The target was the beta-barrel domain of a protein from Paniceae grasses, described as a retrovirus-related Pol polyprotein from transposon TNT 1-94-like.

Target sequence: MPSSTPPPGKHDPSTNLSSDPALRPFATTMGTNASTSNLTVTSPPYYSKDAFSISSGASHHLTGNMLLFDQGSLVQYNDTLKVGNAYTMDIVGYGSISRPSLTLPDVRYVPGLKVNAVSIGQLSAMDYDVFFIKNGGCVVKERLGGEVVGEATLLNGLYMVDYLRIPLDRSCLPDYETVEAALGFL

The starting design was a 68-residue minibinder: MVEFEAKGYDIEIEYDEDEDEYIITYRDEDGEVILEYKAKTYGDGVESEDNAIKLAKFLLQNYLSNNQ

In silico complex, binder last:
Amino acid sequence: MPSSTPPPGKHDPSTNLSSDPALRPFATTMGTNASTSNLTVTSPPYYSKDAFSISSGASHHLTGNMLLFDQGSLVQYNDTLKVGNAYTMDIVGYGSISRPSLTLPDVRYVPGLKVNAVSIGQLSAMDYDVFFIKNGGCVVKERLGGEVVGEATLLNGLYMVDYLRIPLDRSCLPDYETVEAALGFL
Amino acid sequence: MVEFEAKGYDIEIEYDEDEDEYIITYRDEDGEVILEYKAKTYGDGVESEDNAIKLAKFLLQNYLSNNQ
Repeated sequence: MPSSTPPPGKHDPSTNLSSDPALRPFATTMGTNASTSNLTVTSPPYYSKDAFSISSGASHHLTGNMLLFDQGSLVQYNDTLKVGNAYTMDIVGYGSISRPSLTLPDVRYVPGLKVNAVSIGQLSAMDYDVFFIKNGGCVVKERLGGEVVGEATLLNGLYMVDYLRIPLDRSCLPDYETVEAALGFL
Repeated sequence: MVEFEAKGYDIEIEYDEDEDEYIITYRDEDGEVILEYKAKTYGDGVESEDNAIKLAKFLLQNYLSNNQ
């Protein structure tokens, strides 16, 4: 007898999806957070390899894409990224990103990481606040003057950065442990 | 397939078409594999052999920093 109900909201980050194709009811009963019409055999559409999401689950800005770093900015650094409660990945460097729609200092490089994350916590530590707005999206403002420095759009349950411009001299590597909490489980 | 030497190690980079990935293999002076790394072209941003070479060198430096 196959399992009647997989737990709601639990996703294996791998592609090990349900083998019950007849109804796929567990995908339609996942309605609390990132409810989607897509079944568990599909993931959200792949965005550009340089697309970033705004994340409360990332303690630091993260990317697994070495090509995003400004030439010469990526320096050797050694730390561990804790993913959920059971996995670790290696942080092997950090650097800056300067792309037409993204200027971001102090991004940690995590080979093998499949997402690019802007950390709300790291932004807040540098005096940038994230405001979630009606009708899906968020705005990033500099805390002192209120200047809008970035915007993100809610796409398939993720806040995908449209643009974000954080001055590269506003860098500070927070001293607390680097974690990627629930992203690998969402 | 690319082969070169860096920091006293032999580095071999092979593209695996079936997995769409580069396989980076590091060998010491005795020919023993000390490290192997696989990077997907999609998702890992290793879209060319030149990218794979740059990654291989960066990871070797990181390895040496951790194992001195």

All structures and binding outcomes here came from computation, with nothing measured.

The binder laid its helix across the target. Its Asn51 touched target Leu67, Leu55 met Met66 and Tyr109, and Phe58 sat among Leu74, Val75, Gln76, Val92 and Tyr109. Further along, binder Gln61, Asn62 and Asn66 met the area around target Gln76 and Asn78. Outside the helix, binder Tyr37 lay against target Pro111 and Gly112, while Asp44 and Glu47 formed salt bridges with target Lys114 and Lys49, respectively. This design was the current lead at the outset.

In round one, Phe58Glu was predicted to be strongly affinity-lowering. The binder's ring had rested in a largely nonpolar patch that included target Leu74, Val92 and Tyr109. Glutamate gave no reliable pose, probably because a charge is costly to bury there.

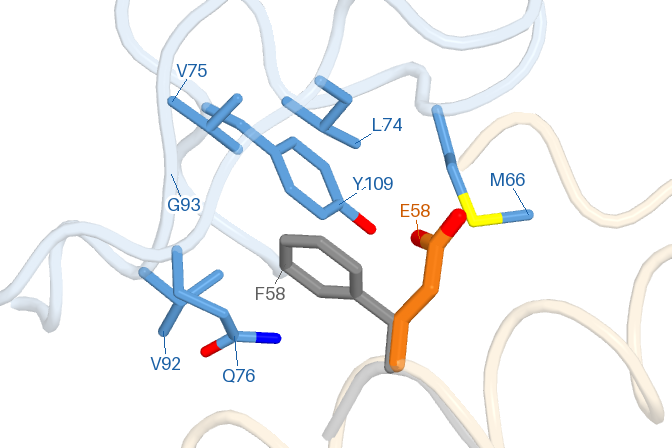
Phe58Glu on the earlier pose near target Leu74, Val92 and Tyr109, with the old side chain gray, the new one orange and target residues blue. Dashes in these pictures mark polar contacts in a single prediction; some don't hold up in repeat predictions, and the text doesn't count them.

Were Glu47Met adopted, the target would be expected to be held much more weakly. The binder's loop glutamate had touched target Leu67 and paired with Lys49. Methionine could not supply that charge, which may explain why the complex could no longer be placed with confidence.

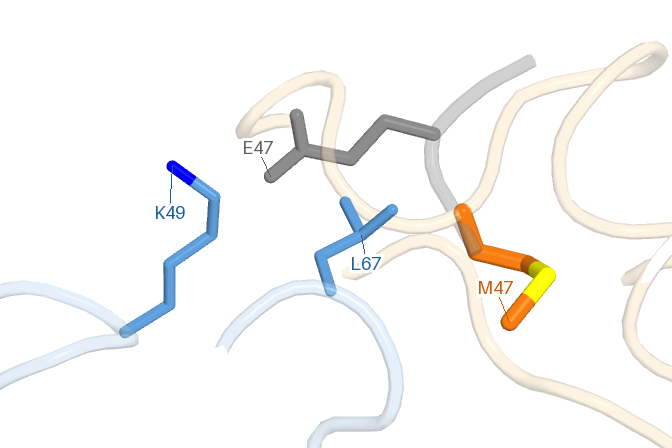
Glu47Met on the earlier pose, beside target Lys49 and Leu67.

Asn62Arg yielded a binder predicted to grip less firmly than the current lead. The asparagine had hydrogen-bonded to target Gln76, Asn78 and the backbone of Val92. Arginine left the pose uncertain, and was perhaps too long for such close polar contacts.

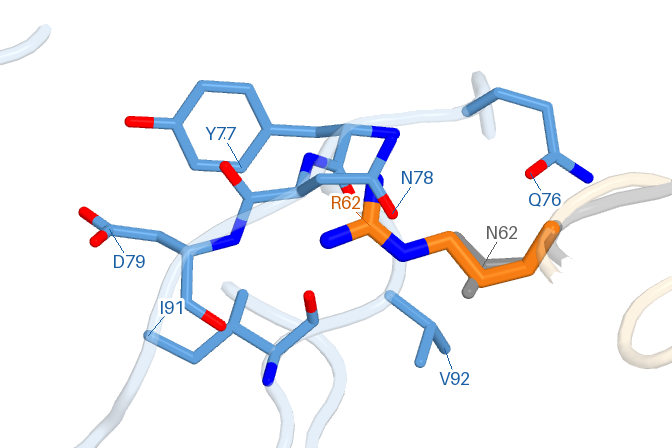
Asn62Arg on the earlier pose, near target Gln76, Asn78 and Val92.

Phe58Val was computed to lower affinity sharply, and gave no dependable pose. Valine kept this helix position nonpolar, but it is short and branches next to the backbone, so it probably could not fill the ring's place between target Leu74, Val92 and Tyr109.

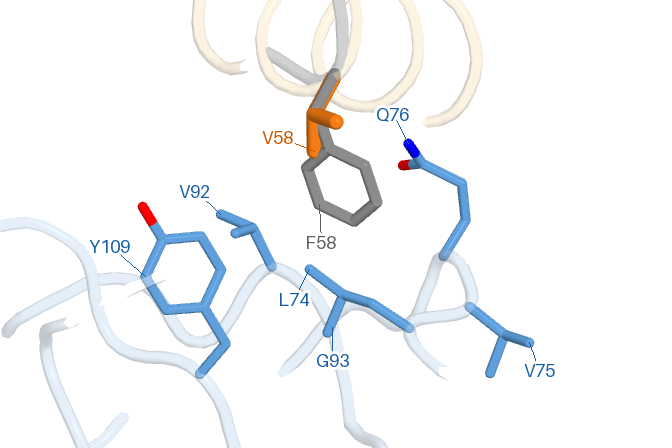
Phe58Val on the earlier pose, facing target Leu74, Val92 and Tyr109.

With Gly45Asn, the modelled hold on the target was weaker. The binder's loop glycine had only grazed target Asn65 and Leu67. Asparagine pressed against Lys49 and Asn65, but the binder shifted and its Leu55 lost target Tyr109. Extra contact in the loop seemed to come at the helix's expense.

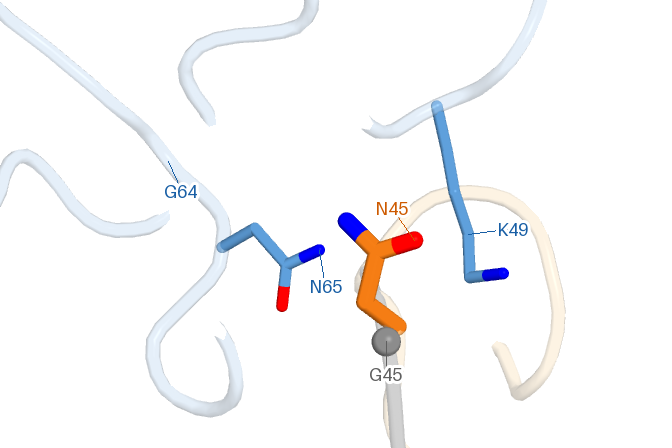
Gly45Asn near target Lys49 and Asn65, with the old binder overlaid on the new pose.

Leu55Val gave a predicted grip about as firm as the current lead's, and was not kept. The shorter helix residue retained target Met66 but lost Tyr109. As the pose moved, binder Phe58 reached Met66 and binder Leu59 reached target Phe26 and Pro111, which may have made up the loss.

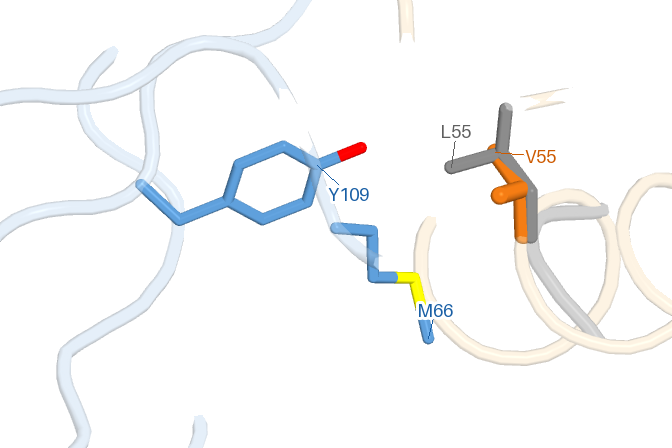
Leu55Val near target Met66 and Tyr109, with the old binder overlaid on the new pose.

Gly45Pro was predicted to be severely affinity-lowering. Glycine had made little contact with target Asn65 and Leu67, yet proline left no credible pose. Its rigid ring probably denied the binder's loop a shape that glycine allowed.

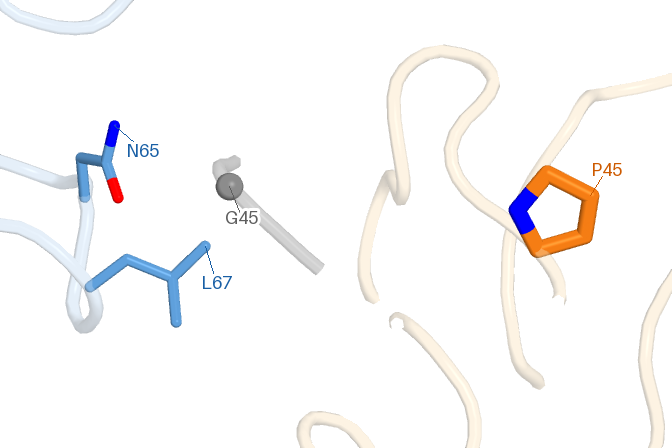
Gly45Pro on the earlier pose, beside target Asn65 and Leu67.

Adopting Leu55Ile was expected to loosen the hold on the target. Like valine, isoleucine kept target Met66, lost Tyr109 and let binder Phe58 touch Met66. It brought none of the new contacts at binder Leu59, however, which may be why the loss showed this time.

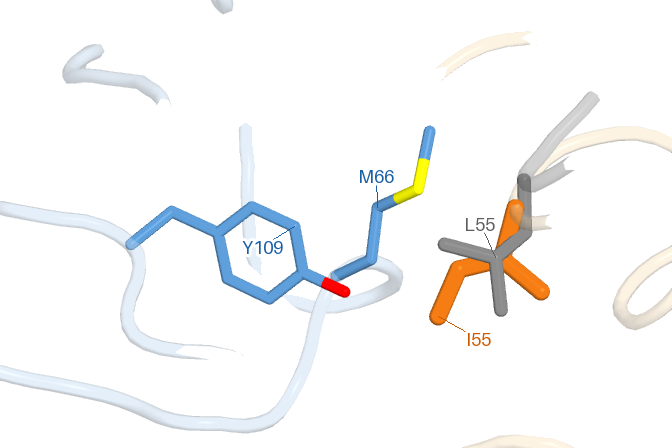
Leu55Ile beside target Met66 and Tyr109.

Phe58Leu yielded a binder predicted to grip more firmly, and it became the current lead. Leucine kept target Leu74, Gln76, Val92 and Tyr109, giving up Val75 and a backbone hydrogen bond to Gln76. The helix resettled, bringing binder Asn51 and Lys54 onto target Met66 and binder Leu55 onto Pro111. Binder Asn62 lost its hydrogen bonds to target Gln76 and Val92, so better packing along the helix apparently outweighed them.

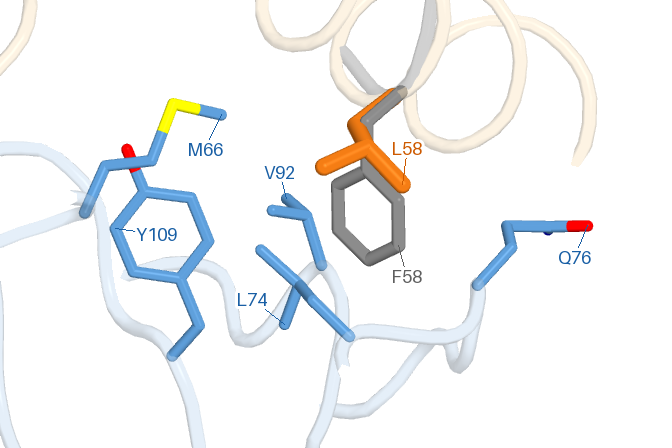
Phe58Leu among target Met66, Leu74, Val92 and Tyr109, with the old binder overlaid on the new pose.

On this new background, Leu58Ile was computed to be strongly affinity-lowering. Isoleucine kept only Val92 of leucine's target partners, and met Val179 and Leu183 in a shifted pose. Binder Leu55 also left target Pro111, and Asn62 stopped resting against Asn78. Together with the valine result, this suggested that branching next to the backbone fits poorly here, even at leucine's size.

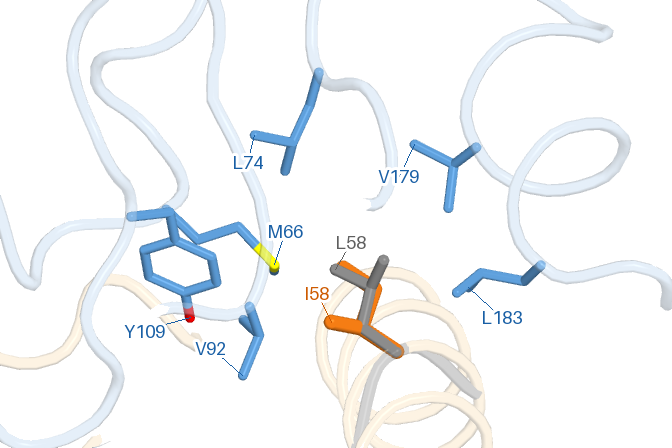
Leu58Ile with target Val92, Tyr109, Val179 and Leu183, the old binder overlaid on the new pose.

Were Tyr37Ser adopted, the predicted hold would be far weaker. From its strand, the binder's tyrosine had hydrogen-bonded to the backbone of target Gly112. Serine gave no trustworthy pose, presumably because its hydroxyl could not reach as far, though losing the ring may also have unsettled the binder's fold.

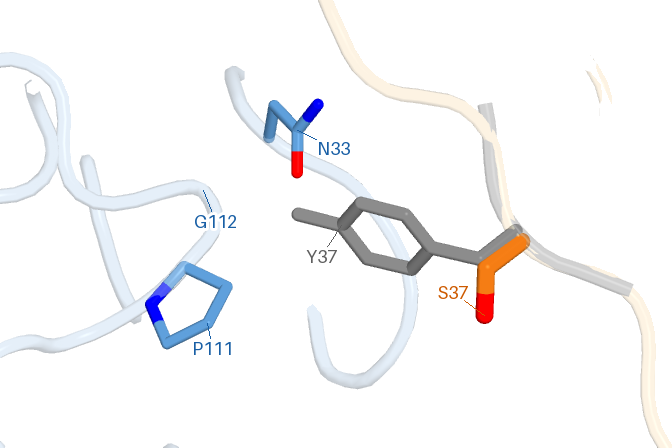
Tyr37Ser on the earlier pose, near target Pro111 and Gly112.

Gln61Asn gave a modelled grip much like the current lead's, and was set aside. The shorter amide still lay against target Gln76 and added a hydrogen bond to it. Meanwhile the helix shifted and binder Ser65 lost its bond to target Asn78, plausibly an even trade.

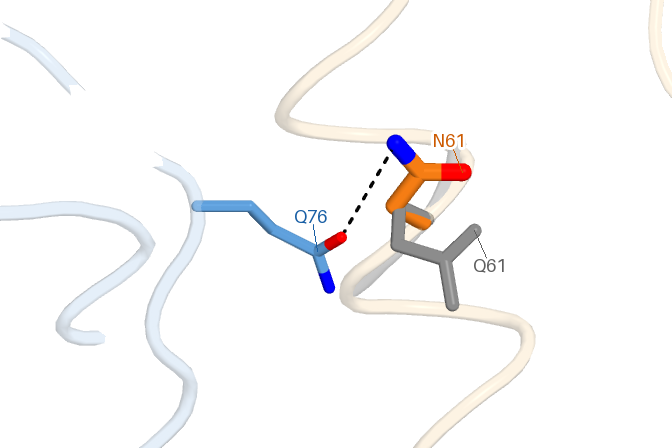
Gln61Asn beside target Gln76, with the old binder overlaid on the new pose.

Leu55Gln was predicted to lower affinity steeply, leaving the binder without a well-defined pose. In the current lead, this leucine touched target Met66, Tyr109 and Pro111. A polar amide among those three would probably shed water without finding adequate hydrogen bonds in return.

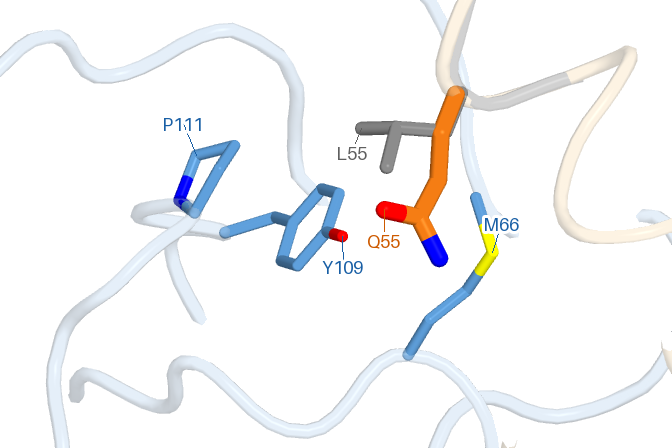
Leu55Gln on the earlier pose, among target Met66, Tyr109 and Pro111.

With Gly45Ala, the target was expected to be held more weakly. Where glycine had only brushed the surface, alanine pressed on target Lys49, Asn65 and Leu67, and the pose moved. Binder Gly43 gained a backbone hydrogen bond to target Lys114, and Glu47 recovered the salt bridge to Lys49 that the current lead lacked. But binder Asp44 lost its backbone bond to target Met66, Asn51 left Met66, and Asn62 lost its bond to Asn78. Even a methyl group seemed too much here.

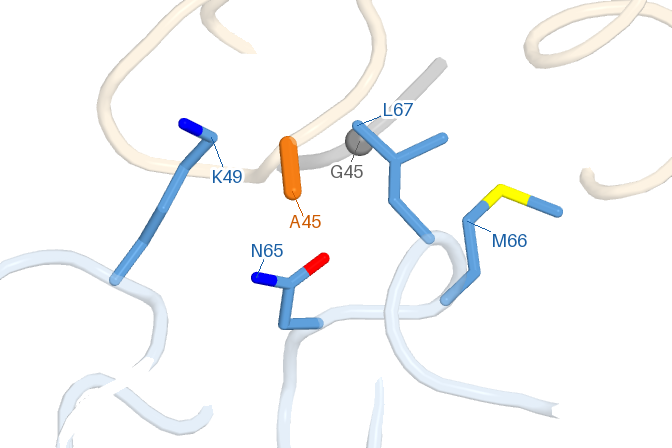
Gly45Ala beside target Lys49, Asn65, Met66 and Leu67.

Lys54Leu yielded a firmer predicted grip and was carried forward as the current lead. Both the old and new helix residues touched target Met66, so although the pose shifted, the contacts alone did not explain the gain. Leucine may simply be a better nonpolar partner for methionine than a flexible, charged lysine.

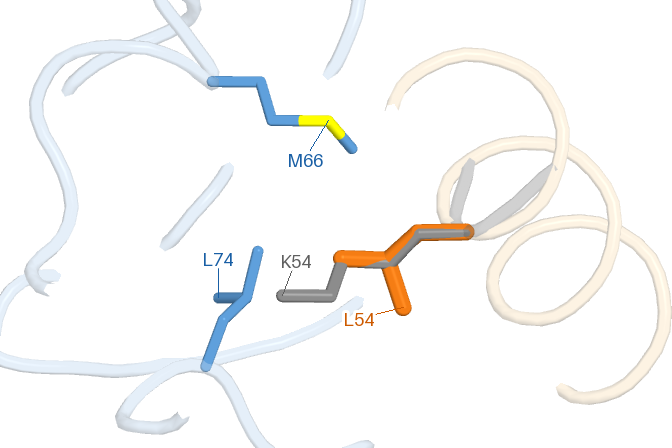
Lys54Leu near target Met66 and Leu74, with the old binder overlaid on the new pose.

Leu59Val was computed to be affinity-lowering. The helix leucine had rested on target Pro111, whereas valine, probably too short, made no consistent contact. In the shifted pose, binder Tyr37 lost its bond to target Gly112, and Asn62 traded its side-chain hydrogen bond to Asn78 for a backbone one.

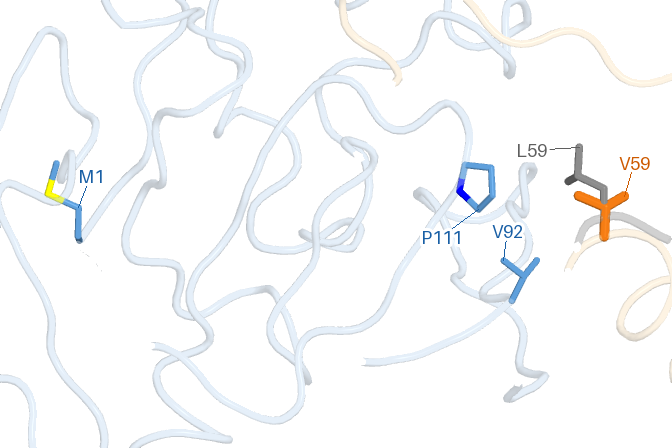
Leu59Val near target Val92 and Pro111.

The best design was Lys54Leu + Phe58Leu, predicted to bind far better than the start and with a confidently modelled interface.

Final sequence: MVEFEAKGYDIEIEYDEDEDEYIITYRDEDGEVILEYKAKTYGDGVESEDNAILLAKLLLQNYLSNNQ

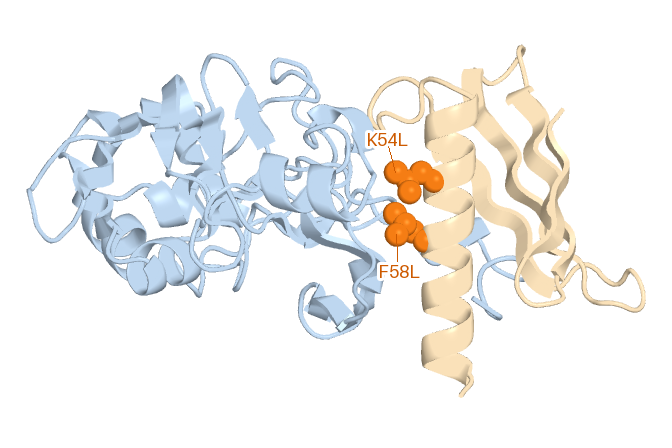
The whole final complex, with the target pale blue, the binder pale orange and the side chains of Leu54 and Leu58 as orange spheres.

Overall, the predictions favored a leucine-rich helix face, with binder Leu54 on target Met66, Leu55 across Met66, Tyr109 and Pro111, Leu58 against Gln76, Val92 and Tyr109, and Leu59 on Pro111. Position 58 was sensitive to shape, preferring leucine to phenylalanine and faring far worse with valine, isoleucine or glutamate. Position 55 tolerated valine, but not isoleucine or glutamine, and position 59 appeared to need leucine's reach.

Around that face, the predictions favored keeping binder Tyr37 for its bond to target Gly112, Asn62 over arginine beside target Asn78 and Asp90, and Glu47 over methionine, although its salt bridge was absent from the final model. Either amide served at position 61. Binder Asp44, never swapped, bonded to target Met66 and Lys114, and its neighbor at position 45 did best as glycine. The changes to avoid were polar groups in the middle of the nonpolar face, isoleucine as a stand-in for leucine, and added bulk or rigidity at that glycine.